Student: A methionine sits on a helix at this site on the terminase small subunit, flanked by leucines, with charged residues farther out. The target sequence is: MNRAALLAVANFPASATVRMTRDEKLLLDDLCKYIEPSNLATRNGKVVYRLAPLEEITLWAMLETRRAEGSLERIKAWTGDNYEAYSIAEVVKLDKFIREALKDADGLERMLFASVPNTESALTGAAEVKEAKNLLGIVQTAADLFKCSFEQAKQLNYTDAIIAMSKKHDEVEKEKKELKKQQRR

The starting minibinder is: MSFYDYDDYDDYDIHLFNKLEEYLKPKSRKVRRKAKKKFKELKKEGKSTNVMIFREVKKVVKEEE

This is the structural model for those sequences.
Amino acid sequence: MNRAALLAVANFPASATVRMTRDEKLLLDDLCKYIEPSNLATRNGKVVYRLAPLEEITLWAMLETRRAEGSLERIKAWTGDNYEAYSIAEVVKLDKFIREALKDADGLERMLFASVPNTESALTGAAEVKEAKNLLGIVQTAADLFKCSFEQAKQLNYTDAIIAMSKKHDEVEKEKKELKKQQRR
Amino acid sequence: MSFYDYDDYDDYDIHLFNKLEEYLKPKSRKVRRKAKKKFKELKKEGKSTNVMIFREVKKVVKEEE
């Protein structure tokens, strides 16, 4: 299959990859590496969909995005299940946008929690977050911190939530140090 | 929309900048002052999110060092 024909296949629905041969998938993967990240889906020059930037994502959407195991699933998690796949190229560019946002989130969390032992992965990027009990625990911690319901905590702005958690963590560690001083006396 | 329009907003800003300084570890007082100036400038404008501020302050430290 020539390069032009494979580019045409890249504009097919994302489900079309199920029917591709191994060689076609390898060539598609190679071509897809040149697709630039974008939060916009455009068709005939018109924007038909726009992904929220990292700055606007909710705590729950971030947690579900990190649990997602594929490109389409990540986009659906990021959008609150409001995305319908159009083409392979669209899925690739949107997923690249999300993955770059996840790298930014990891950097922010590493900064905010740098003093926490044994945690290079941030609060939401740790492997244990992918388990349901750990994800619910993060949401419950946010609910307790913001004095809101569990459902309200899911809708908190992600970056606001992790900054507040970092601040609370540091306050608790300071209180522990003061308690130890009092006990030594 | 914003929970941080009050004095608590200033406390979160202070925390965020302290963590930025702790993480980036600017090597000179001059670079530290530039980083703090950029942070305050972006917060005063009110158009930047915390992620954008993180990126922009990081750039200032990297460029000066």

Tutor: That is the target's Met111. All structures and changes in binding here are computed, not measured. We compare each mutant with the template, the best design so far.

Student: Binder Tyr23, in helix 1, rests against target Met111. Is Tyr23→Ser predicted to bind better?

Tutor: No, comparably, so Tyr23 stays. Serine only grazes Met111, suggesting the ring adds little.

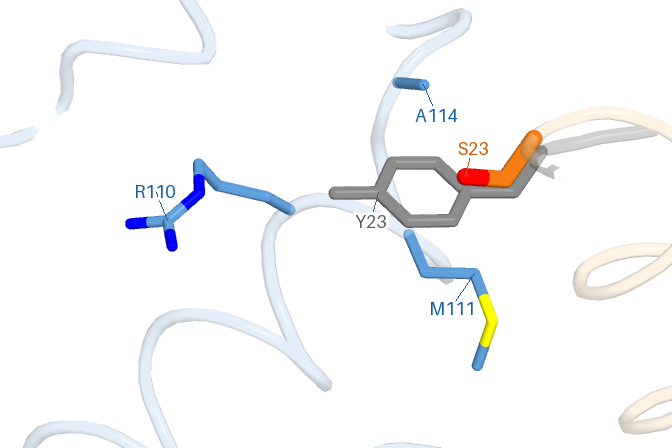
Tyr23→Ser, with the old side chain gray, the new one orange, and target Arg110, Met111 and Ala114 blue. In every panel, a dashed line is a polar contact in that particular model; the text counts only contacts that most of the models share.

Student: Binder His15, in helix 1, hydrogen-bonds to target Ser166 and the Lys167 backbone, and touches Asp170. Might His15→Trp bind more poorly?

Tutor: Yes, poorer binding is expected. No reliable pose emerges; the bulkier ring probably cannot reproduce those bonds.

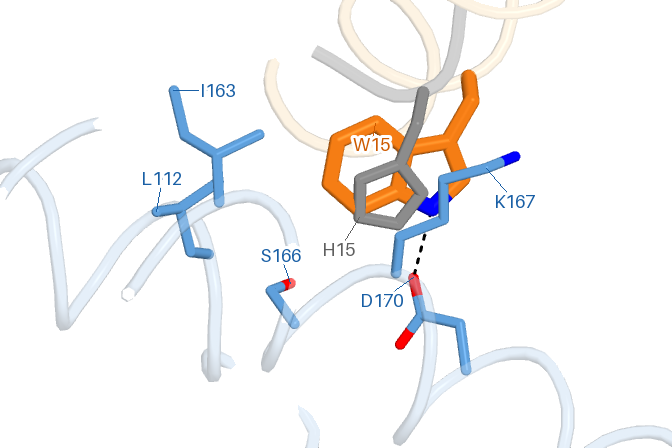
His15→Trp near target Ser166, Lys167 and Asp170.

Student: Binder Asp11, also in helix 1, just brushes target Lys167. Is Asp11→Gln worse than the template?

Tutor: No, it is predicted to be better, and becomes the template. Glutamine lies against Lys167, so reach may matter more here than opposite charge.

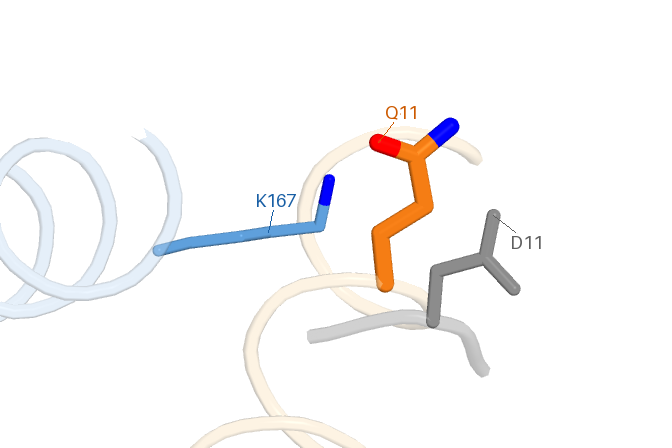
Asp11→Gln beside target Lys167.

Student: Binder Thr49, in a loop, contacts target Glu55. Quick check on Thr49→Lys: gain, loss, or wash?

Tutor: A predicted wash, so threonine stays. Lysine only skims target Glu55 and Asn157, forming no salt bridge. Binder Lys19 also loses its contact with target Met111, and binder Arg55 its bridge to target Glu55.

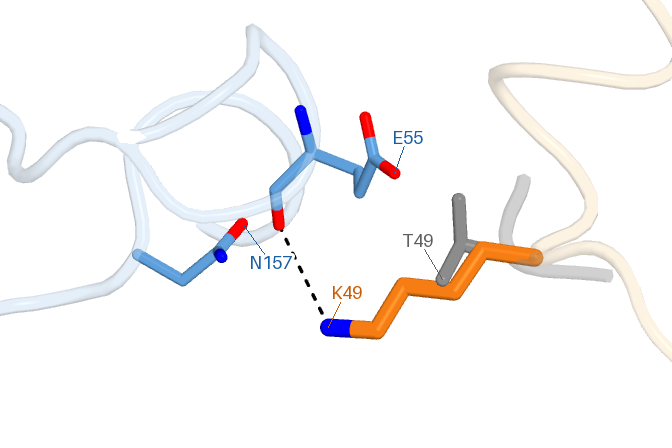
Thr49→Lys with target Glu55 and Asn157.

Student: Binder Tyr9, in a loop, has no lasting target contact. Is Tyr9→Lys positive, negative, or null for predicted affinity?

Tutor: Null, most likely, and it is not kept. Lysine finds no steady partner either, though binder Val51 loses contact with target Glu55.

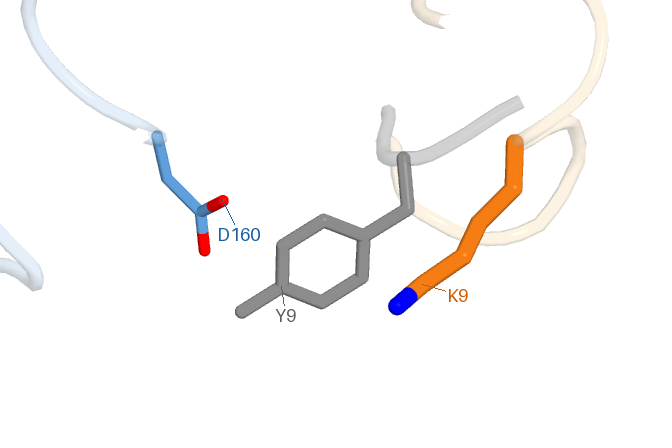
Tyr9→Lys with target Asp160.

Student: Binder Val51, in helix 3, nestles against target Leu54, Glu55 and Thr159. Is Val51→Tyr predicted to be the better binder?

Tutor: No, predicted worse, with an uncertain pose. Tyrosine is probably too large for that niche.

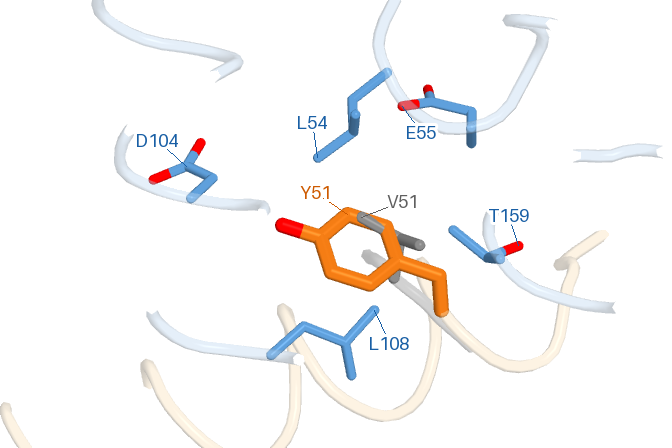
Val51→Tyr among target Leu54, Glu55 and Thr159.

Student: Binder Leu16, in helix 1, lightly touches target Leu108, Met111, Leu112 and Ile163. Might Leu16→Asp weaken binding?

Tutor: Yes, far poorer binding is expected, and the binder cannot be placed confidently. Burying a charge among those nonpolar residues is probably costly.

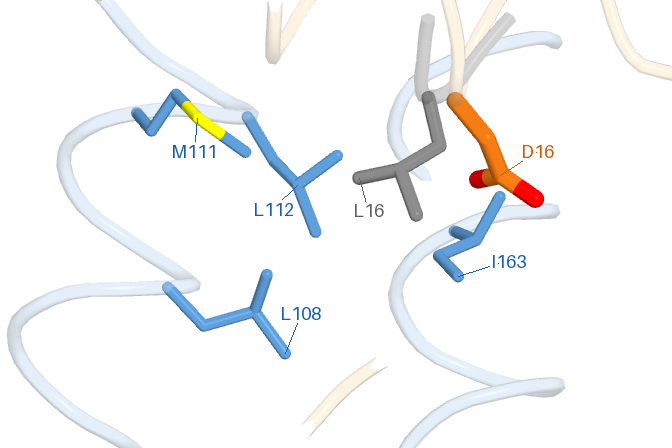
Leu16→Asp laid onto the template's pose, with target Leu108, Met111, Leu112 and Ile163.

Student: Binder Tyr23 still leans on target Met111. With Gln11 now in the binder, is Tyr23→Ser worse than the template?

Tutor: No, this time it is predicted to be better, and is carried forward. Serine now sits against Met111, but the contacts don't explain why the outcome differs.

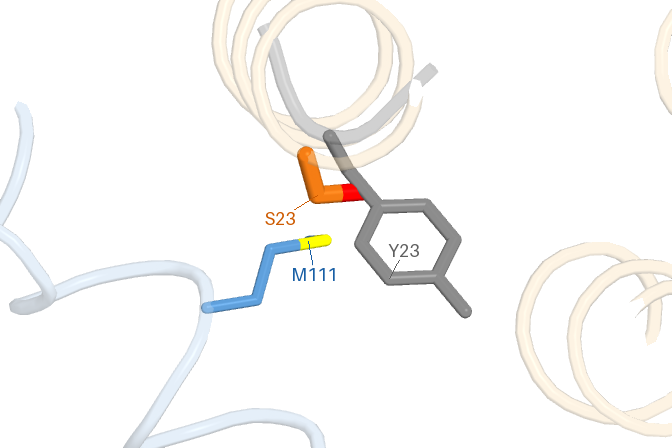
Tyr23→Ser beside target Met111.

Student: Then Ser23→Val, replacing that serine against target Met111: gain, loss, or wash?

Tutor: A large predicted loss, with no dependable pose. Size alone cannot explain it, since tyrosine is tolerated. Perhaps valine's branching near the backbone suits this spot in the helix poorly.

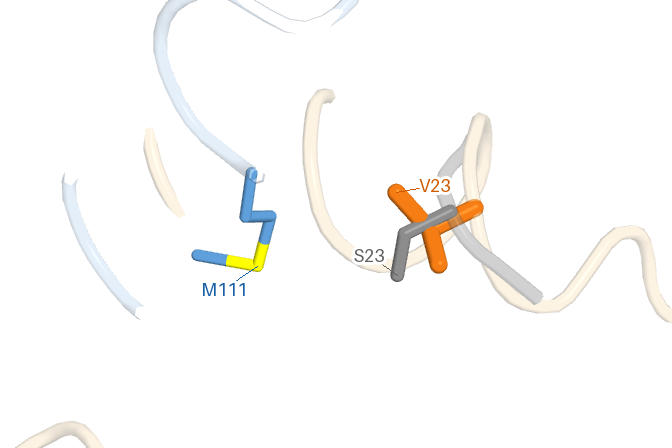
Ser23→Val beside target Met111.

Student: Binder Arg55, in helix 3, forms salt bridges with target Glu55 and Asp104. How does Arg55→Met rate for predicted affinity?

Tutor: Negative, most likely. Methionine touches target Asp104 and Leu108, apparently a poor substitute for charge pairing. Binder Gln11 also loses a hydrogen bond to target Lys167, and binder Val51 its contacts with target Leu54 and Glu55.

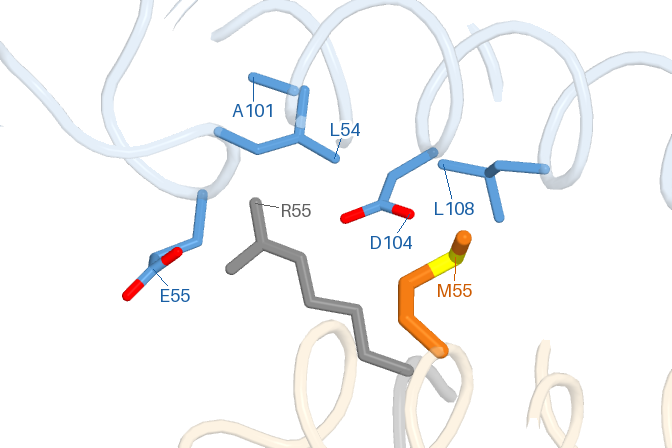
Arg55→Met with target Glu55, Asp104 and Leu108.

Student: Binder His15 retains its hydrogen bonds to target Ser166 and Lys167. Is His15→Trp predicted to improve the current template?

Tutor: No, predicted far worse. Again there is no trustworthy pose, consistent with a polar site that tryptophan fits badly.

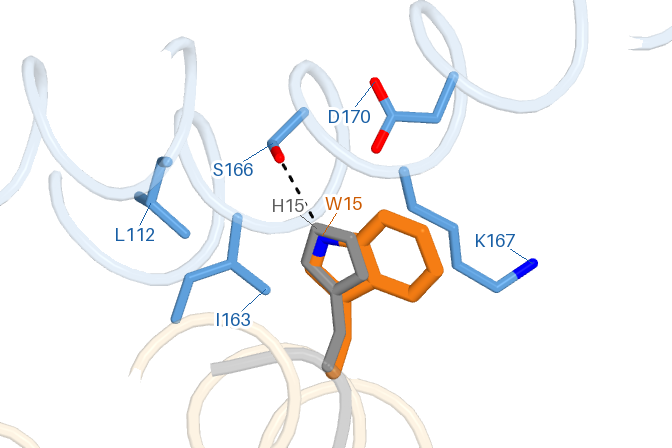
His15→Trp with target Ile163, Ser166, Lys167 and Asp170.

Student: Might His15→Ile, putting something more compact than tryptophan at that hydrogen-bonding site, bind more poorly than the template?

Tutor: Yes, much poorer binding is expected, with the pose unresolved. Isoleucine's side chain cannot hydrogen-bond, so histidine's shape and polarity probably both count.

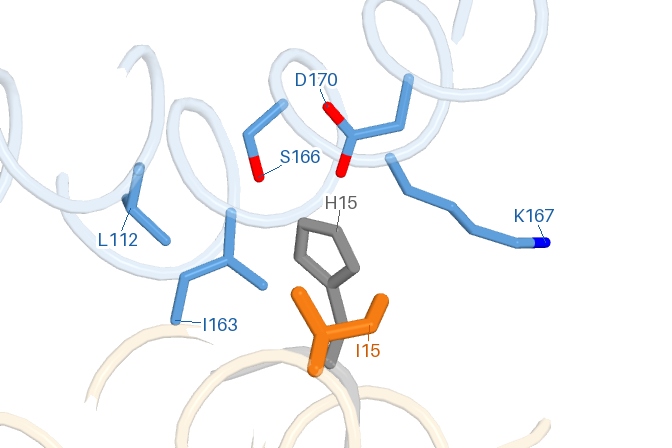
His15→Ile near target Ser166, Lys167 and Asp170.

Student: Binder Tyr12, in helix 1, lies across target Ile163, Ala164 and Lys167. Is Tyr12→Asp worse than the template?

Tutor: Yes, it is predicted to be worse. Aspartate touches Ile163 and forms a salt bridge with Lys167, but sits near target Asp160. Repulsion and the missing ring may outweigh that bridge. Binder Gln11 and His15 also lose their hydrogen bonds to Lys167.

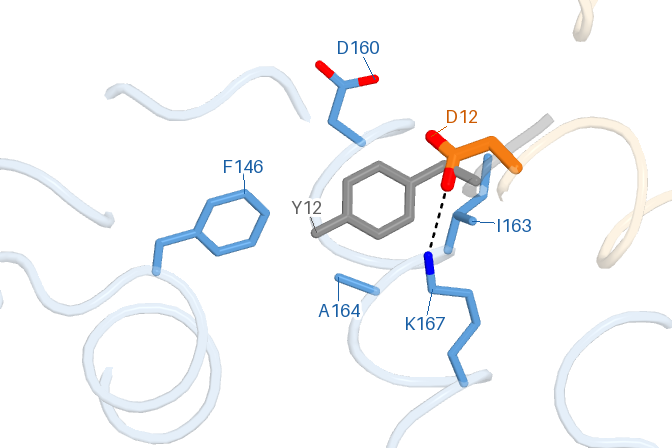
Tyr12→Asp with target Asp160, Ile163, Ala164 and Lys167.

Student: Back to binder Leu16, which only skims the target's nonpolar patch. Leu16→Val: gain, loss, or wash?

Tutor: A computed wash, so leucine stays. Valine meets target Ile163, while binder Ser23 loses contact with target Met111. Staying nonpolar seems enough to break even.

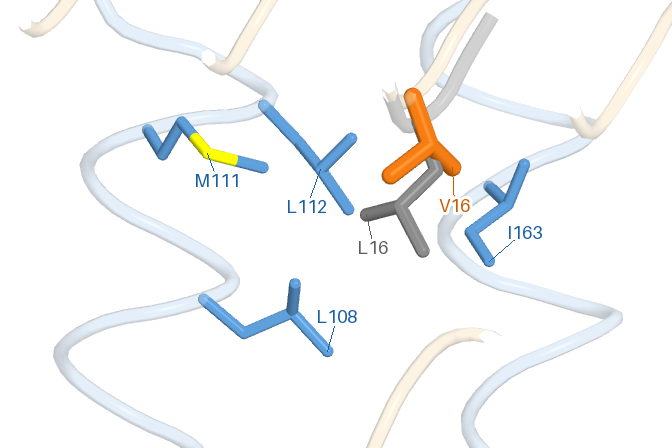
Leu16→Val among target Leu108, Met111, Leu112 and Ile163.

Student: Binder Leu20, in helix 1, presses on target Met111. Rate Leu20→Gln for predicted affinity.

Tutor: Strongly negative, most likely. No clear pose is found; a polar amide presumably makes poor cover for methionine.

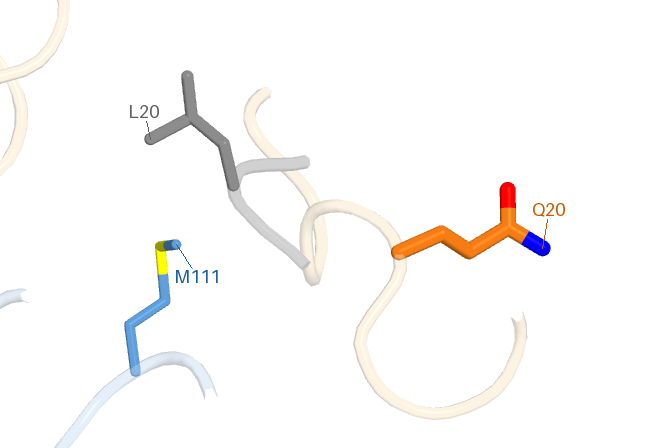
Leu20→Gln laid onto the template's pose, beside target Met111.

Student: Binder Arg55 still pairs with target Glu55 and Asp104. Is Arg55→Asp predicted to bind better?

Tutor: No, predicted worse, and its placement is uncertain. Aspartate probably repels both acids. Together with the methionine mutant, this argues for a positive charge here.

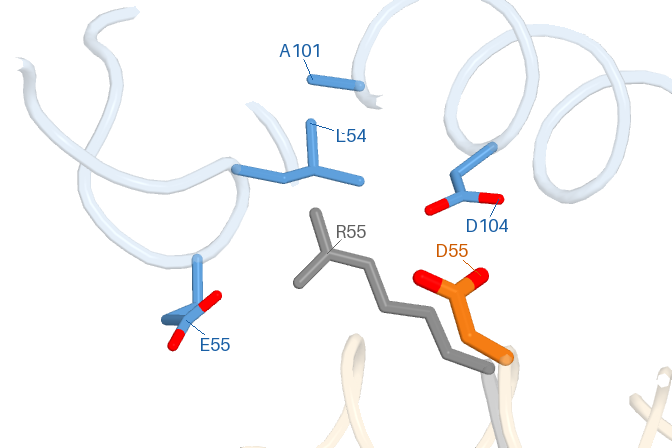
Arg55→Asp laid onto the template's pose, near target Glu55 and Asp104.

Student: Binder Phe54, in helix 3, covers target Gly107, Leu108 and Met111. Might Phe54→Gln bind more poorly?

Tutor: Yes, far poorer binding is expected, without a convincing pose. Glycine's lack of a side chain likely leaves a hollow that a nonpolar ring fills better than an amide.

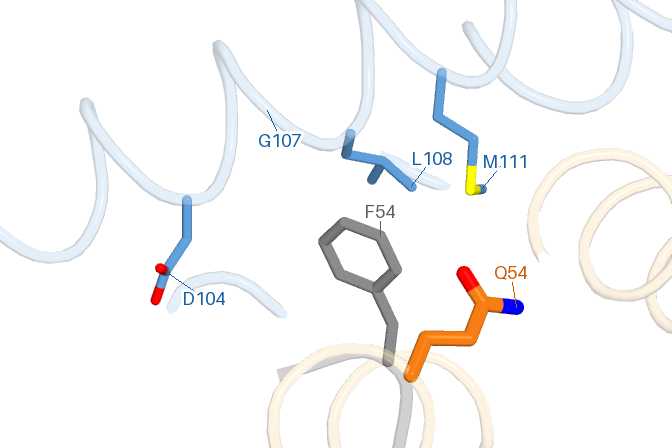
Phe54→Gln laid onto the template's pose, with target Gly107, Leu108 and Met111.

Student: Binder Leu16 still hardly reaches target Leu108, Met111, Leu112 and Ile163. Is Leu16→Phe worse than the template?

Tutor: No, it is predicted to be far better, and becomes the template. Phenylalanine settles against Leu108, Met111 and Ile163, although binder Ser23 loses its Met111 contact. The ring probably fills space that leucine and valine leave empty, without aspartate's charge.

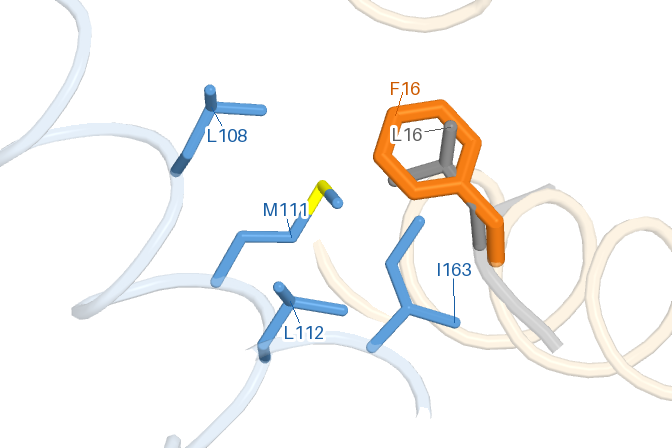
Leu16→Phe among target Leu108, Met111, Leu112 and Ile163.

Student: Which design is best overall?

Tutor: Asp11→Gln/Leu16→Phe/Tyr23→Ser, predicted to bind far better than the start, with a confidently modelled interface. Its sequence is: MSFYDYDDYDQYDIHFFNKLEESLKPKSRKVRRKAKKKFKELKKEGKSTNVMIFREVKKVVKEEE

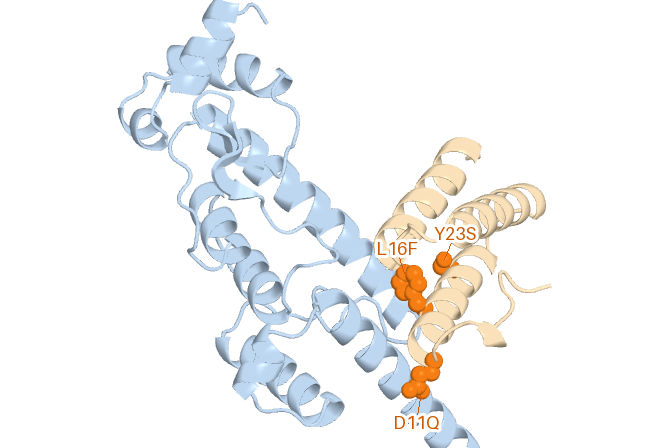
The final complex, with the target pale blue, the binder pale orange, and binder Gln11, Phe16 and Ser23 as orange spheres.

Student: So what does this target want from a binder?

Tutor: The predictions favor nonpolar cover around target Met111, supplied by binder Phe16, Leu20 and Phe54. Along the target's Ile163 to Asp170 stretch, they favor the binder's Tyr12 ring and hydrogen bonds from His15 and Gln11. Near target Glu55 and Asp104, they prefer the binder's compact Val51 and positive Arg55. Serine is the preferred residue tried at binder position 23, for unclear reasons, while lysine at 9 or 49 changes little.

On the binder, they advise against charged or polar residues at 16, 20 and 54, acids at 12 and 55, bulk at 51, valine at 23, and trading His15 for a hydrophobic side chain.